The starting design is an 88-residue minibinder that lays its fifth strand alongside a strand of its target, an EfeO-type cupredoxin-like domain-containing protein from Deinococcus.

Target sequence: MKAGLGAGLLGMGLLAGMVGAQANSTSAQSGAAQVQTVQVKLKEWTLGMQTVNIKGTAARFEVENDGQYPHAFKLEGKLGNQNFEIATPVLRAGEKSVLLVKLPAGTYEADCPVGDHEERGMKNTVVFGKK

Starting binder sequence: MKLVFESEPEEIENSSGKRYRLIAKAFADPDDPEPLADFYFIAESEDGKEIFFVPFPDRIPLEGGELSEAAREEVVRRAREKALEFIN

Computed backbone of the complex, before any changes:
């Protein structure tokens, strides 16, 4: 009943992740296709992603707000026919968060959900797996 | 996709005592003739600074379009087991 907790501690972020894991992705460990670490240095007005191309199906986004405004890193797309989104919390200047995801090969969208920051340029298309 | 199960949030700890909130969810495709659900977990540290979103590669059976109590318990058990691997 703690409504003031943002509906059970994980508020909007995790609850917005209405997804189905239809792709049966695996964290294959037999070589180079493990979790790829990607630096994300949020700053006005870019996501500051080290790369937008993930070679495999697992990425660890190490997110830091290098700007002066609040920012967050959100990833969204489809798993089968189901939309999903998952995001870091809003980060103040200098704050850090890690978002680790496993996603099927495909195309996804990243943006900053704060205010009009996406419209100002804080967005990227992100690709998982080989094309 | 239709949500067919969402676990109660639970607290888990890594080996250093850091606490995470874990939720598992399962979804079924109503257009899929196979009676199976996909599932994933989300684990978030108390401070929100670490978030894991991990779907599972295999699926779990439905009975009458729903997860049985045993299947729900299996989803939660597997989510906890896998999440502990990631947070440690």
């Amino acid at each position: 009943m703690k409504a003031g907790l943002g509906a059970g501690l994980l508020g909007m972020g995790l609850l917005a992740g209405m997804v189905g894991a239809q792709a049966n992705s695996t964290s294959a460990q037999s070589g180079a296709a493990q979790v790829q670490t990607v630096q994300v240095k949020l700053k006005e007005w870019t996501l500051g992603m080290q790369t937008v191309n993930i070679k495999g199906t697992a990425a660890r986004f190490e997110v830091e707000n290098d700007g002066q405004y609040p920012h967050a890193f959100k990833l969204e797309g489809k798993l089968g026919n189901q939309n999903f989104e998952i995001a870091t919390p809003v980060l103040r200047a200098g704050e850090k968060s890690v978002l680790l995801v496993k996603l099927p090969a495909g195309t996804y969208e990243a943006d900053c959900p704060v205010g009009d920051h996406e419209e100002r340029g804080m967005k990227n298309t992100v690709v998982f797996g080989k094309k | 996709m239709k949500l067919v199960f969402e676990s109660e949030p639970e607290e888990i700890e890594n080996s250093s005592g850091k606490r995470y909130r874990l939720i598992a969810k399962a979804f079924a495709d109503p257009d899929d003739p196979e009676p199976l659900a996909d599932f994933y977990f989300i684990a978030e540290s108390e401070d929100g600074k670490e978030i894991f979103f991990v779907p599972f590669p295999d699926r779990i059976p439905l009975e009458g379009g729903e997860l049985s109590e045993a299947a729900r318990e299996e989803v939660v058990r597997r989510a906890r087991e896998k999440a502990l691997e990631f947070i440690n």

Binder Lys49, Ile51 and Phe53 form backbone hydrogen bonds with target Val98, Leu100 and Lys102. Beside this pairing, binder Ile42, Ile51 and Phe53 cover a hydrophobic patch that includes target Leu79, Phe84, Ile86 and Leu99. All structures and binding changes here are computed predictions, not measurements. Each step modifies the best design so far and is compared with it, and residues belong to the binder unless labeled as the target's.

Step 1 puts arginine in place of Glu6, a first-strand residue with no lasting target contact. The ranking is essentially unchanged, and Glu6 stays. Arginine finds no partner either, which may explain why reversing the charge matters so little.

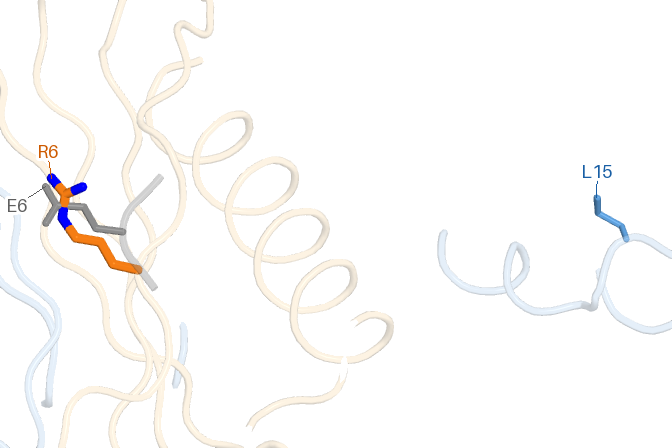
Arginine (orange) in place of Glu6 (gray), with target Leu15 (blue). Throughout, dashed lines are the polar contacts of just the one model drawn; the text goes by what most predictions agree on, which may be fewer bonds.

Step 2 combines aspartate in place of Arg21, glycine in place of Glu44 and isoleucine in place of Glu50. Arg21 grazes target Leu14, Glu44 has no regular partner, and Glu50 brushes target Arg60, Ser97 and Val98. The set is predicted to destabilize the complex and is dropped. No reliable pose emerges, so contacts cannot explain the result, although glycine may weaken the fourth strand.

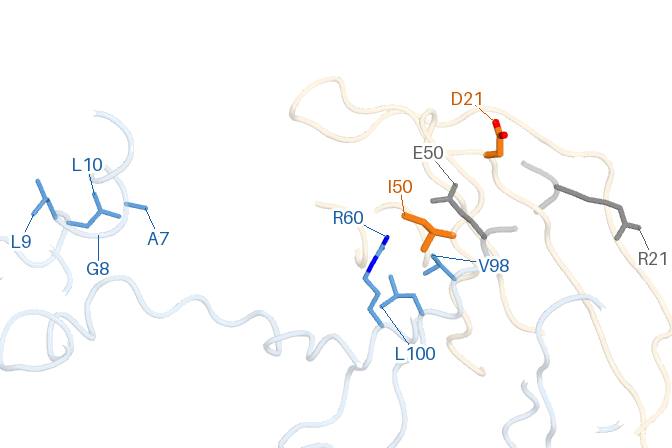
Isoleucine in place of Glu50 and aspartate in place of Arg21, with target residues including Arg60, Val98 and Leu100.

Step 3 introduces arginine in place of Ser16, a loop residue off the interface, and aspartate in place of Phe86, which rests on target Leu100 and Lys102 from the helix. The predicted effect is strongly positive, and both are kept. Asp86 forms a salt bridge with target Lys102, while Arg16 engages nothing. The new charge pair is the likelier cause, though it is not tested alone. The shifted pose also brings Lys82 near the like charge of target Lys102.

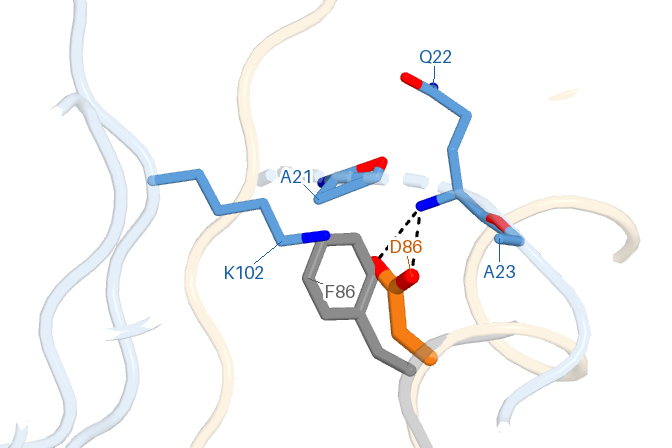
Aspartate in place of Phe86, with target Ala21, Gln22, Ala23 and Lys102, the old binder overlaid on the new pose.

Step 4 tests methionine in place of Phe53, whose ring lies against target Leu79, Phe84, Ile86, Val101 and Leu103. The variant ranks lower and is discarded. Methionine preserves the backbone bonds but misses target Leu79, which Tyr40 now touches, and a salt bridge between Glu50 and target Arg60 disappears. A flexible chain probably fills this patch less well than a broad ring.

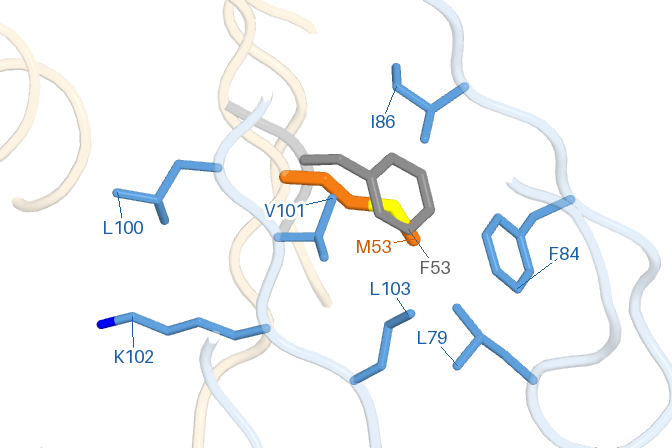
Methionine in place of Phe53, with target residues including Leu79, Phe84 and Ile86.

Step 5 places lysine in place of Phe41 and glutamine in place of Glu44, both on the fourth strand without persistent target contacts. This is expected to be a much weaker binder and is not retained. Neither new residue engages the target, yet Glu50 loses target Arg60 and Pro55 loses target Lys102. Exchanging an aromatic residue for a charged one may disturb the binder's own packing, but the two effects cannot be separated.

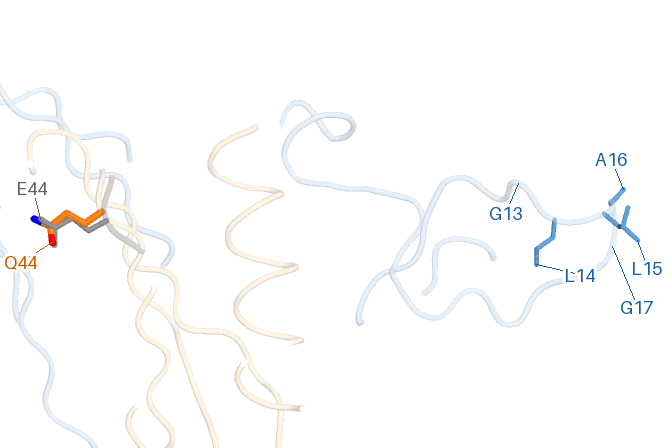
Glutamine in place of Glu44, with target Gly13 through Gly17.

Step 6 pairs glycine in place of Met1, which leans on target Gln82, with threonine in place of Glu11, which has no stable contact. The pair is computed to be favorable and is carried forward. Gly1 hydrogen-bonds through its backbone to target Gln82, while Thr11 remains unengaged. A small terminal residue may approach this polar site more easily, although either replacement could contribute.

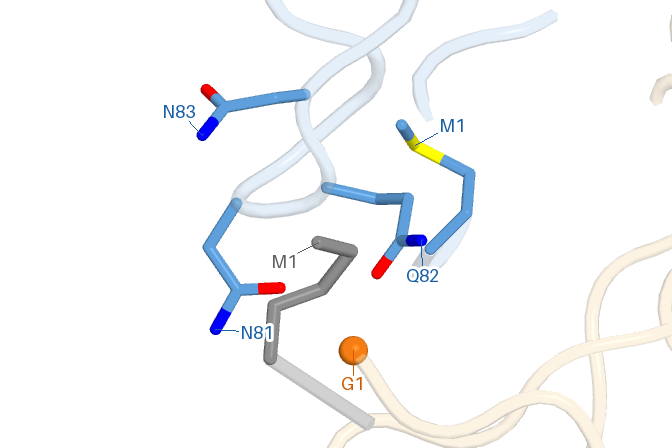
Glycine in place of binder Met1, with target residues including Asn81, Gln82 and Asn83.

Step 7 tries isoleucine in place of Phe27, a third-strand residue touching target Gln82. The predicted effect is negative, so Phe27 stays. The pose moves, but isoleucine touches the same residue, leaving the loss unexplained by contacts.

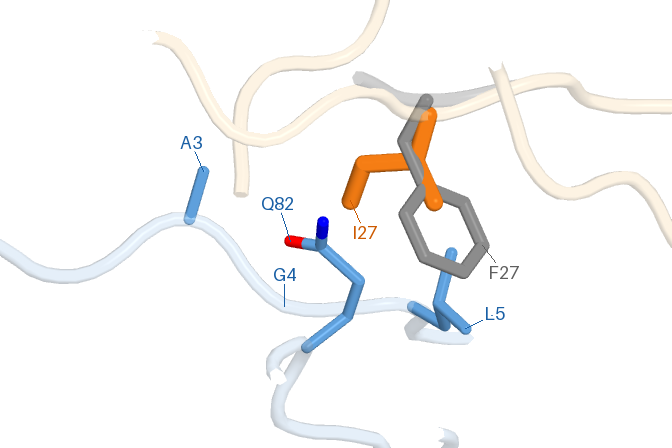
Isoleucine in place of Phe27, with target Ala3, Gly4, Leu5 and Gln82, the old binder overlaid on the new pose.

Step 8 puts lysine in place of Pro55, which meets target Leu79 and Lys102 from the fifth strand. The replacement is predicted to stabilize the complex and is adopted. Lys55 lies against target Leu79 and Pro104 and forms a backbone-to-backbone hydrogen bond with target Lys102, while Lys49 gains contact with target Leu91. Proline lacks an amide hydrogen, so removing it plausibly lets the strand pairing extend.

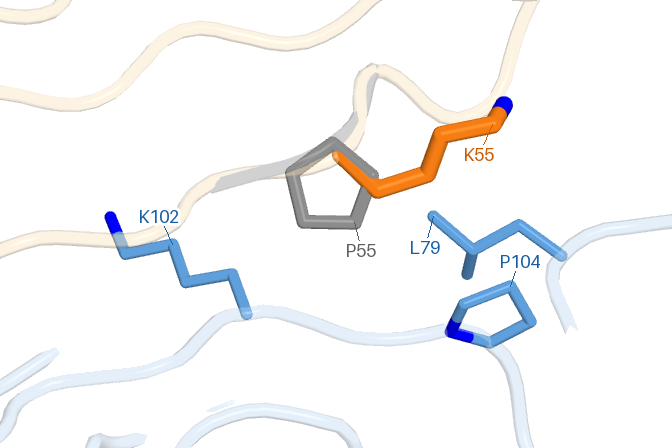
Lysine in place of Pro55, with target Leu79, Lys102 and Pro104, the old binder overlaid on the new pose.

Step 9 uses leucine in place of Val4, on the first strand and off the interface. The predicted effect is neutral, and Val4 remains. Leucine also stays clear of the target, and a new salt bridge between Lys49 and target Glu95 brings no evident benefit.

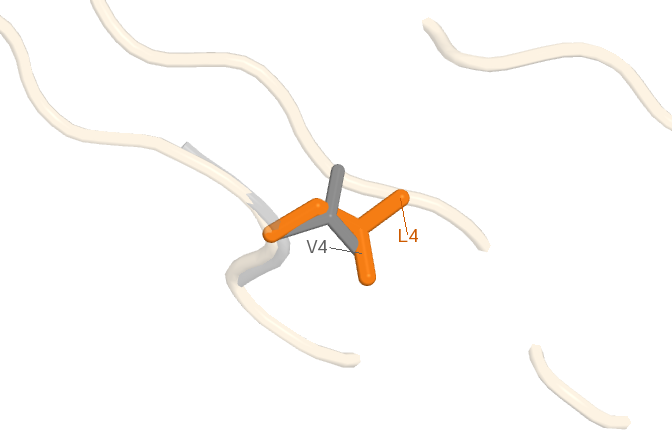
Leucine in place of Val4, the old binder overlaid on the new pose.

Step 10 introduces asparagine in place of Lys2, which only skims target Gln82. The variant ranks about level and is set aside. Asparagine holds no contact, suggesting that the original touch contributes little.

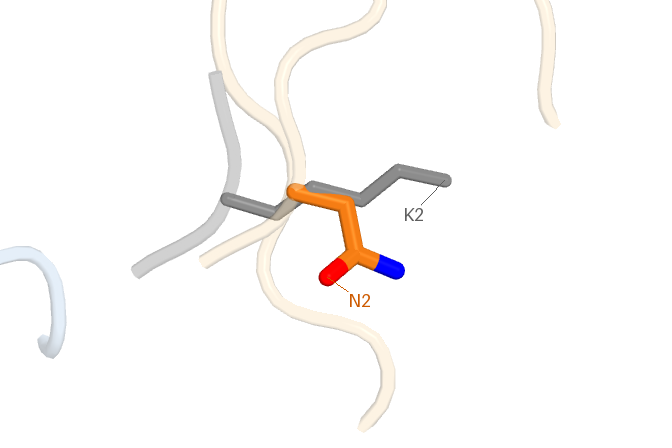
Asparagine in place of Lys2.

Step 11 tests histidine in place of Phe53, now seated on target Leu79, Phe84, Ile86 and Leu103. The replacement is computed to be unfavorable and is dropped. Histidine keeps the backbone bonds but packs only against target Phe84. Glu50 also loses target Val98, and Ile51 loses target Thr88. A smaller, more polar ring seems poorly suited to this hydrophobic surface.

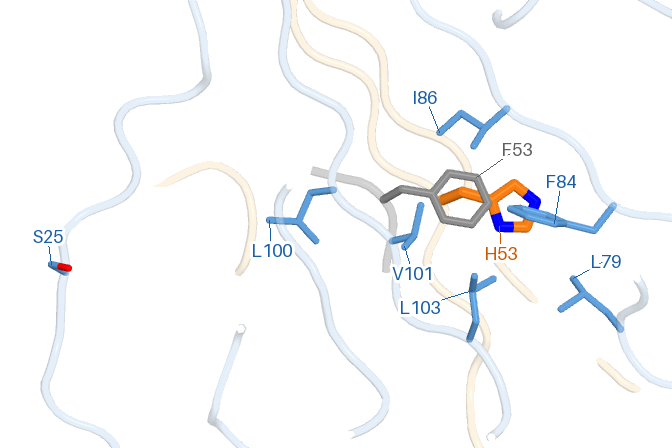
Histidine in place of Phe53, with target residues including Leu79, Phe84, Ile86 and Leu103.

Step 12 combines methionine in place of Phe56, arginine in place of Glu73 and threonine in place of Lys82. The first two have no regular target partner, while Lys82, on the helix, sits near target Lys102. The variant ranks higher and becomes the best design so far. None of the new residues holds a contact, but Gly1 pairs with the backbone of target Asn81, Tyr40 meets target Leu79, and Glu50 bridges to target Arg60. Relief of repulsion between the lysines is a plausible reason, though no variant isolates it.

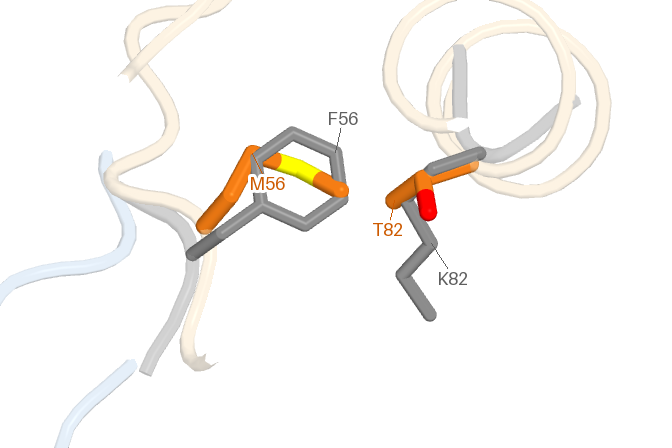
Threonine in place of Lys82 and methionine in place of Phe56, the old binder overlaid on the new pose.

Step 13 puts threonine in place of both Ile42, which contacts target Ile86, and the unengaged Glu44. Predicted binding is about the same, and neither is kept. Thr42 only grazes target Ile86 and Thr44 has no partner, so close packing at position 42 appears dispensable.

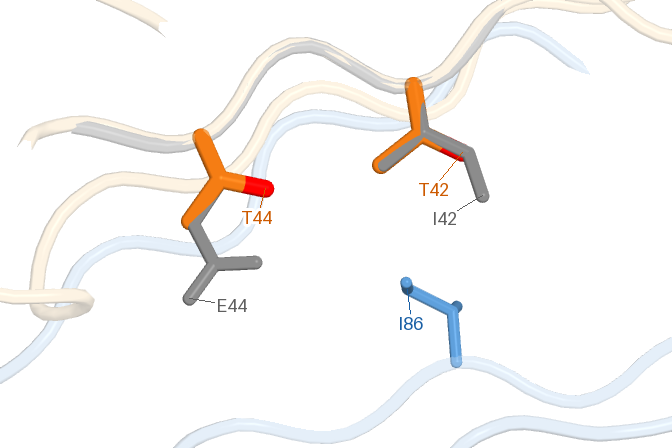
Threonine in place of Ile42 and Glu44, with target Ile86, the old binder overlaid on the new pose.

Step 14 tries leucine in place of Phe52, which covers target Leu100. No appreciable change is predicted, and Phe52 stays. Leucine covers the same residue, which apparently suffices even though Tyr40 and Lys49 lose packing contacts.

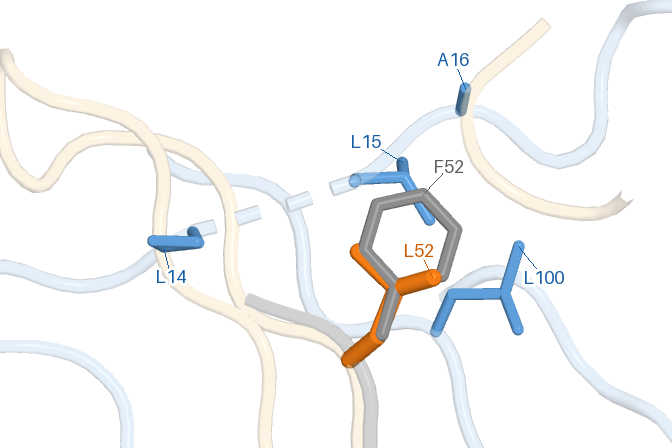
Leucine in place of Phe52, with target residues including Leu100, the old binder overlaid on the new pose.

Step 15 introduces phenylalanine in place of Lys55, which lies along target Leu79 and Pro104. The two rank alike, so Lys55 remains. Phenylalanine retains both contacts and the backbone bond to target Lys102, supporting the idea that the earlier gain comes from the backbone and not from charge.

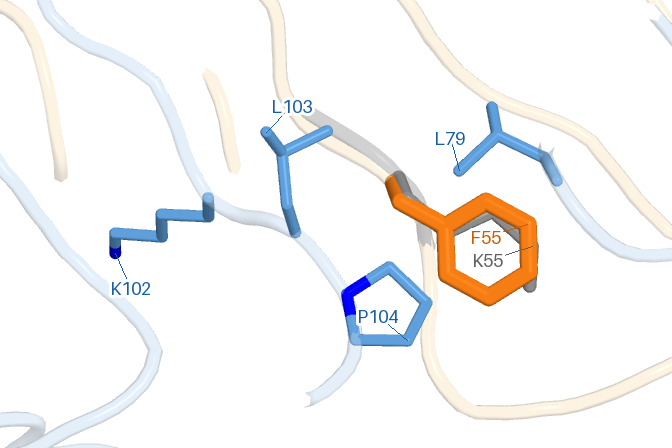
Phenylalanine in place of Lys55, with target Leu79, Lys102, Leu103 and Pro104.

Step 16 uses histidine in place of Glu66, a loop residue without a lasting contact. The computed effect is negligible, and Glu66 is retained. Histidine likewise stays out of the interface.

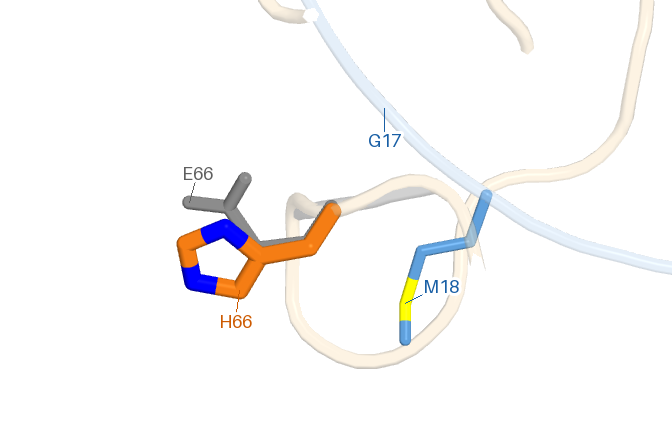
Histidine in place of Glu66, with target Gly17 and Met18, the old binder overlaid on the new pose.

Step 17 pairs tyrosine in place of Phe27, now against target Leu79 and Gln82, with histidine in place of Phe52, against target Leu100. The variant is expected to bind comparably and is not adopted. Both new rings keep those contacts, which may be enough despite the loss of the Glu50 salt bridge and some packing by Tyr40 and Lys49.

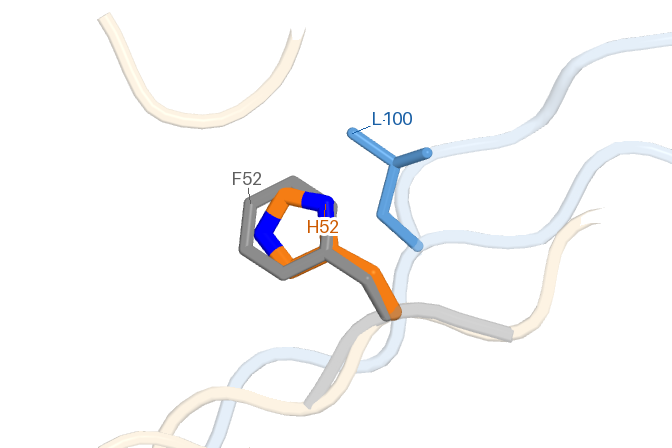
Histidine in place of Phe52, with target Leu100.

Step 18 tests valine in place of Ile51, which sits on target Ile86 and Leu99. Predicted stability holds level, and Ile51 stays. Although Lys49 loses target Pro89 and Leu91, valine preserves the local packing and backbone bonds, probably because it too is branched, hydrophobic and suited to strands.

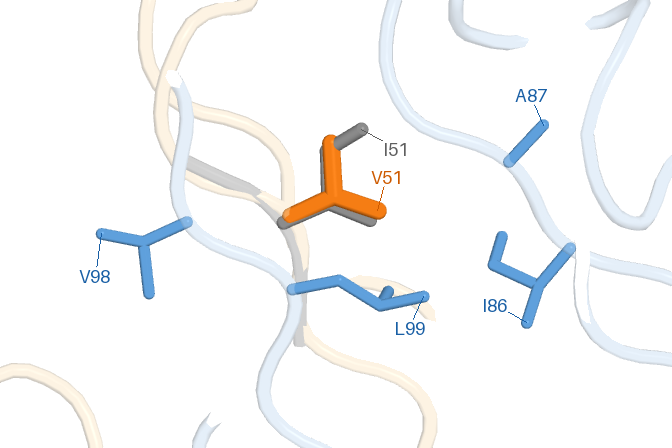
Valine in place of Ile51, with target Ile86, Ala87, Val98 and Leu99, the old binder overlaid on the new pose.

The best design overall comes from step 12 and carries Gly1, Thr11, Arg16, Lys55, Met56, Arg73, Thr82 and Asp86. It ranks far higher than the start, and its interface is predicted with confidence.

Final binder sequence: GKLVFESEPETIENSRGKRYRLIAKAFADPDDPEPLADFYFIAESEDGKEIFFVKMPDRIPLEGGELSEAARREVVRRARETALEDIN

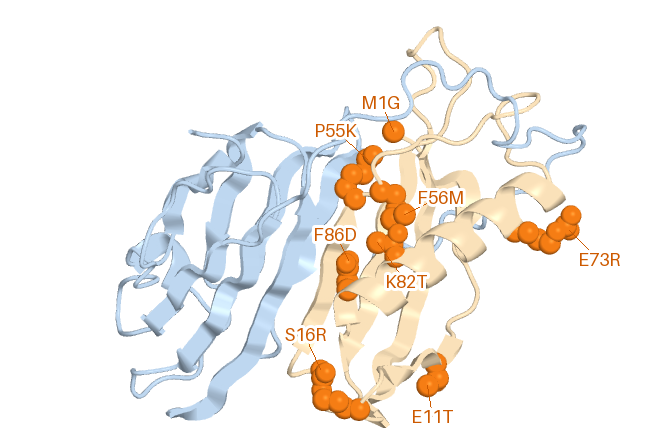
The final complex, with the target pale blue, the binder pale orange and side chains that differ from the start as orange spheres.

The predictions favor a binder whose residues 49 to 55 pair with the target backbone from Val98 to Lys102, without proline at position 55, where lysine and phenylalanine serve equally. They prefer phenylalanine at position 53 to methionine or histidine for covering target Leu79, Phe84, Ile86 and Leu103. Position 51 accepts isoleucine or valine, position 52 tolerates leucine or histidine, and position 27 appears to prefer an aromatic ring.

Around this strand, combined replacements suggest a small residue at position 1, an acidic one at position 86 facing target Lys102, and no positive charge at position 82. With similar uncertainty, the predictions discourage changes that could unsettle the supporting fourth strand, such as lysine at position 41 or glycine at position 44.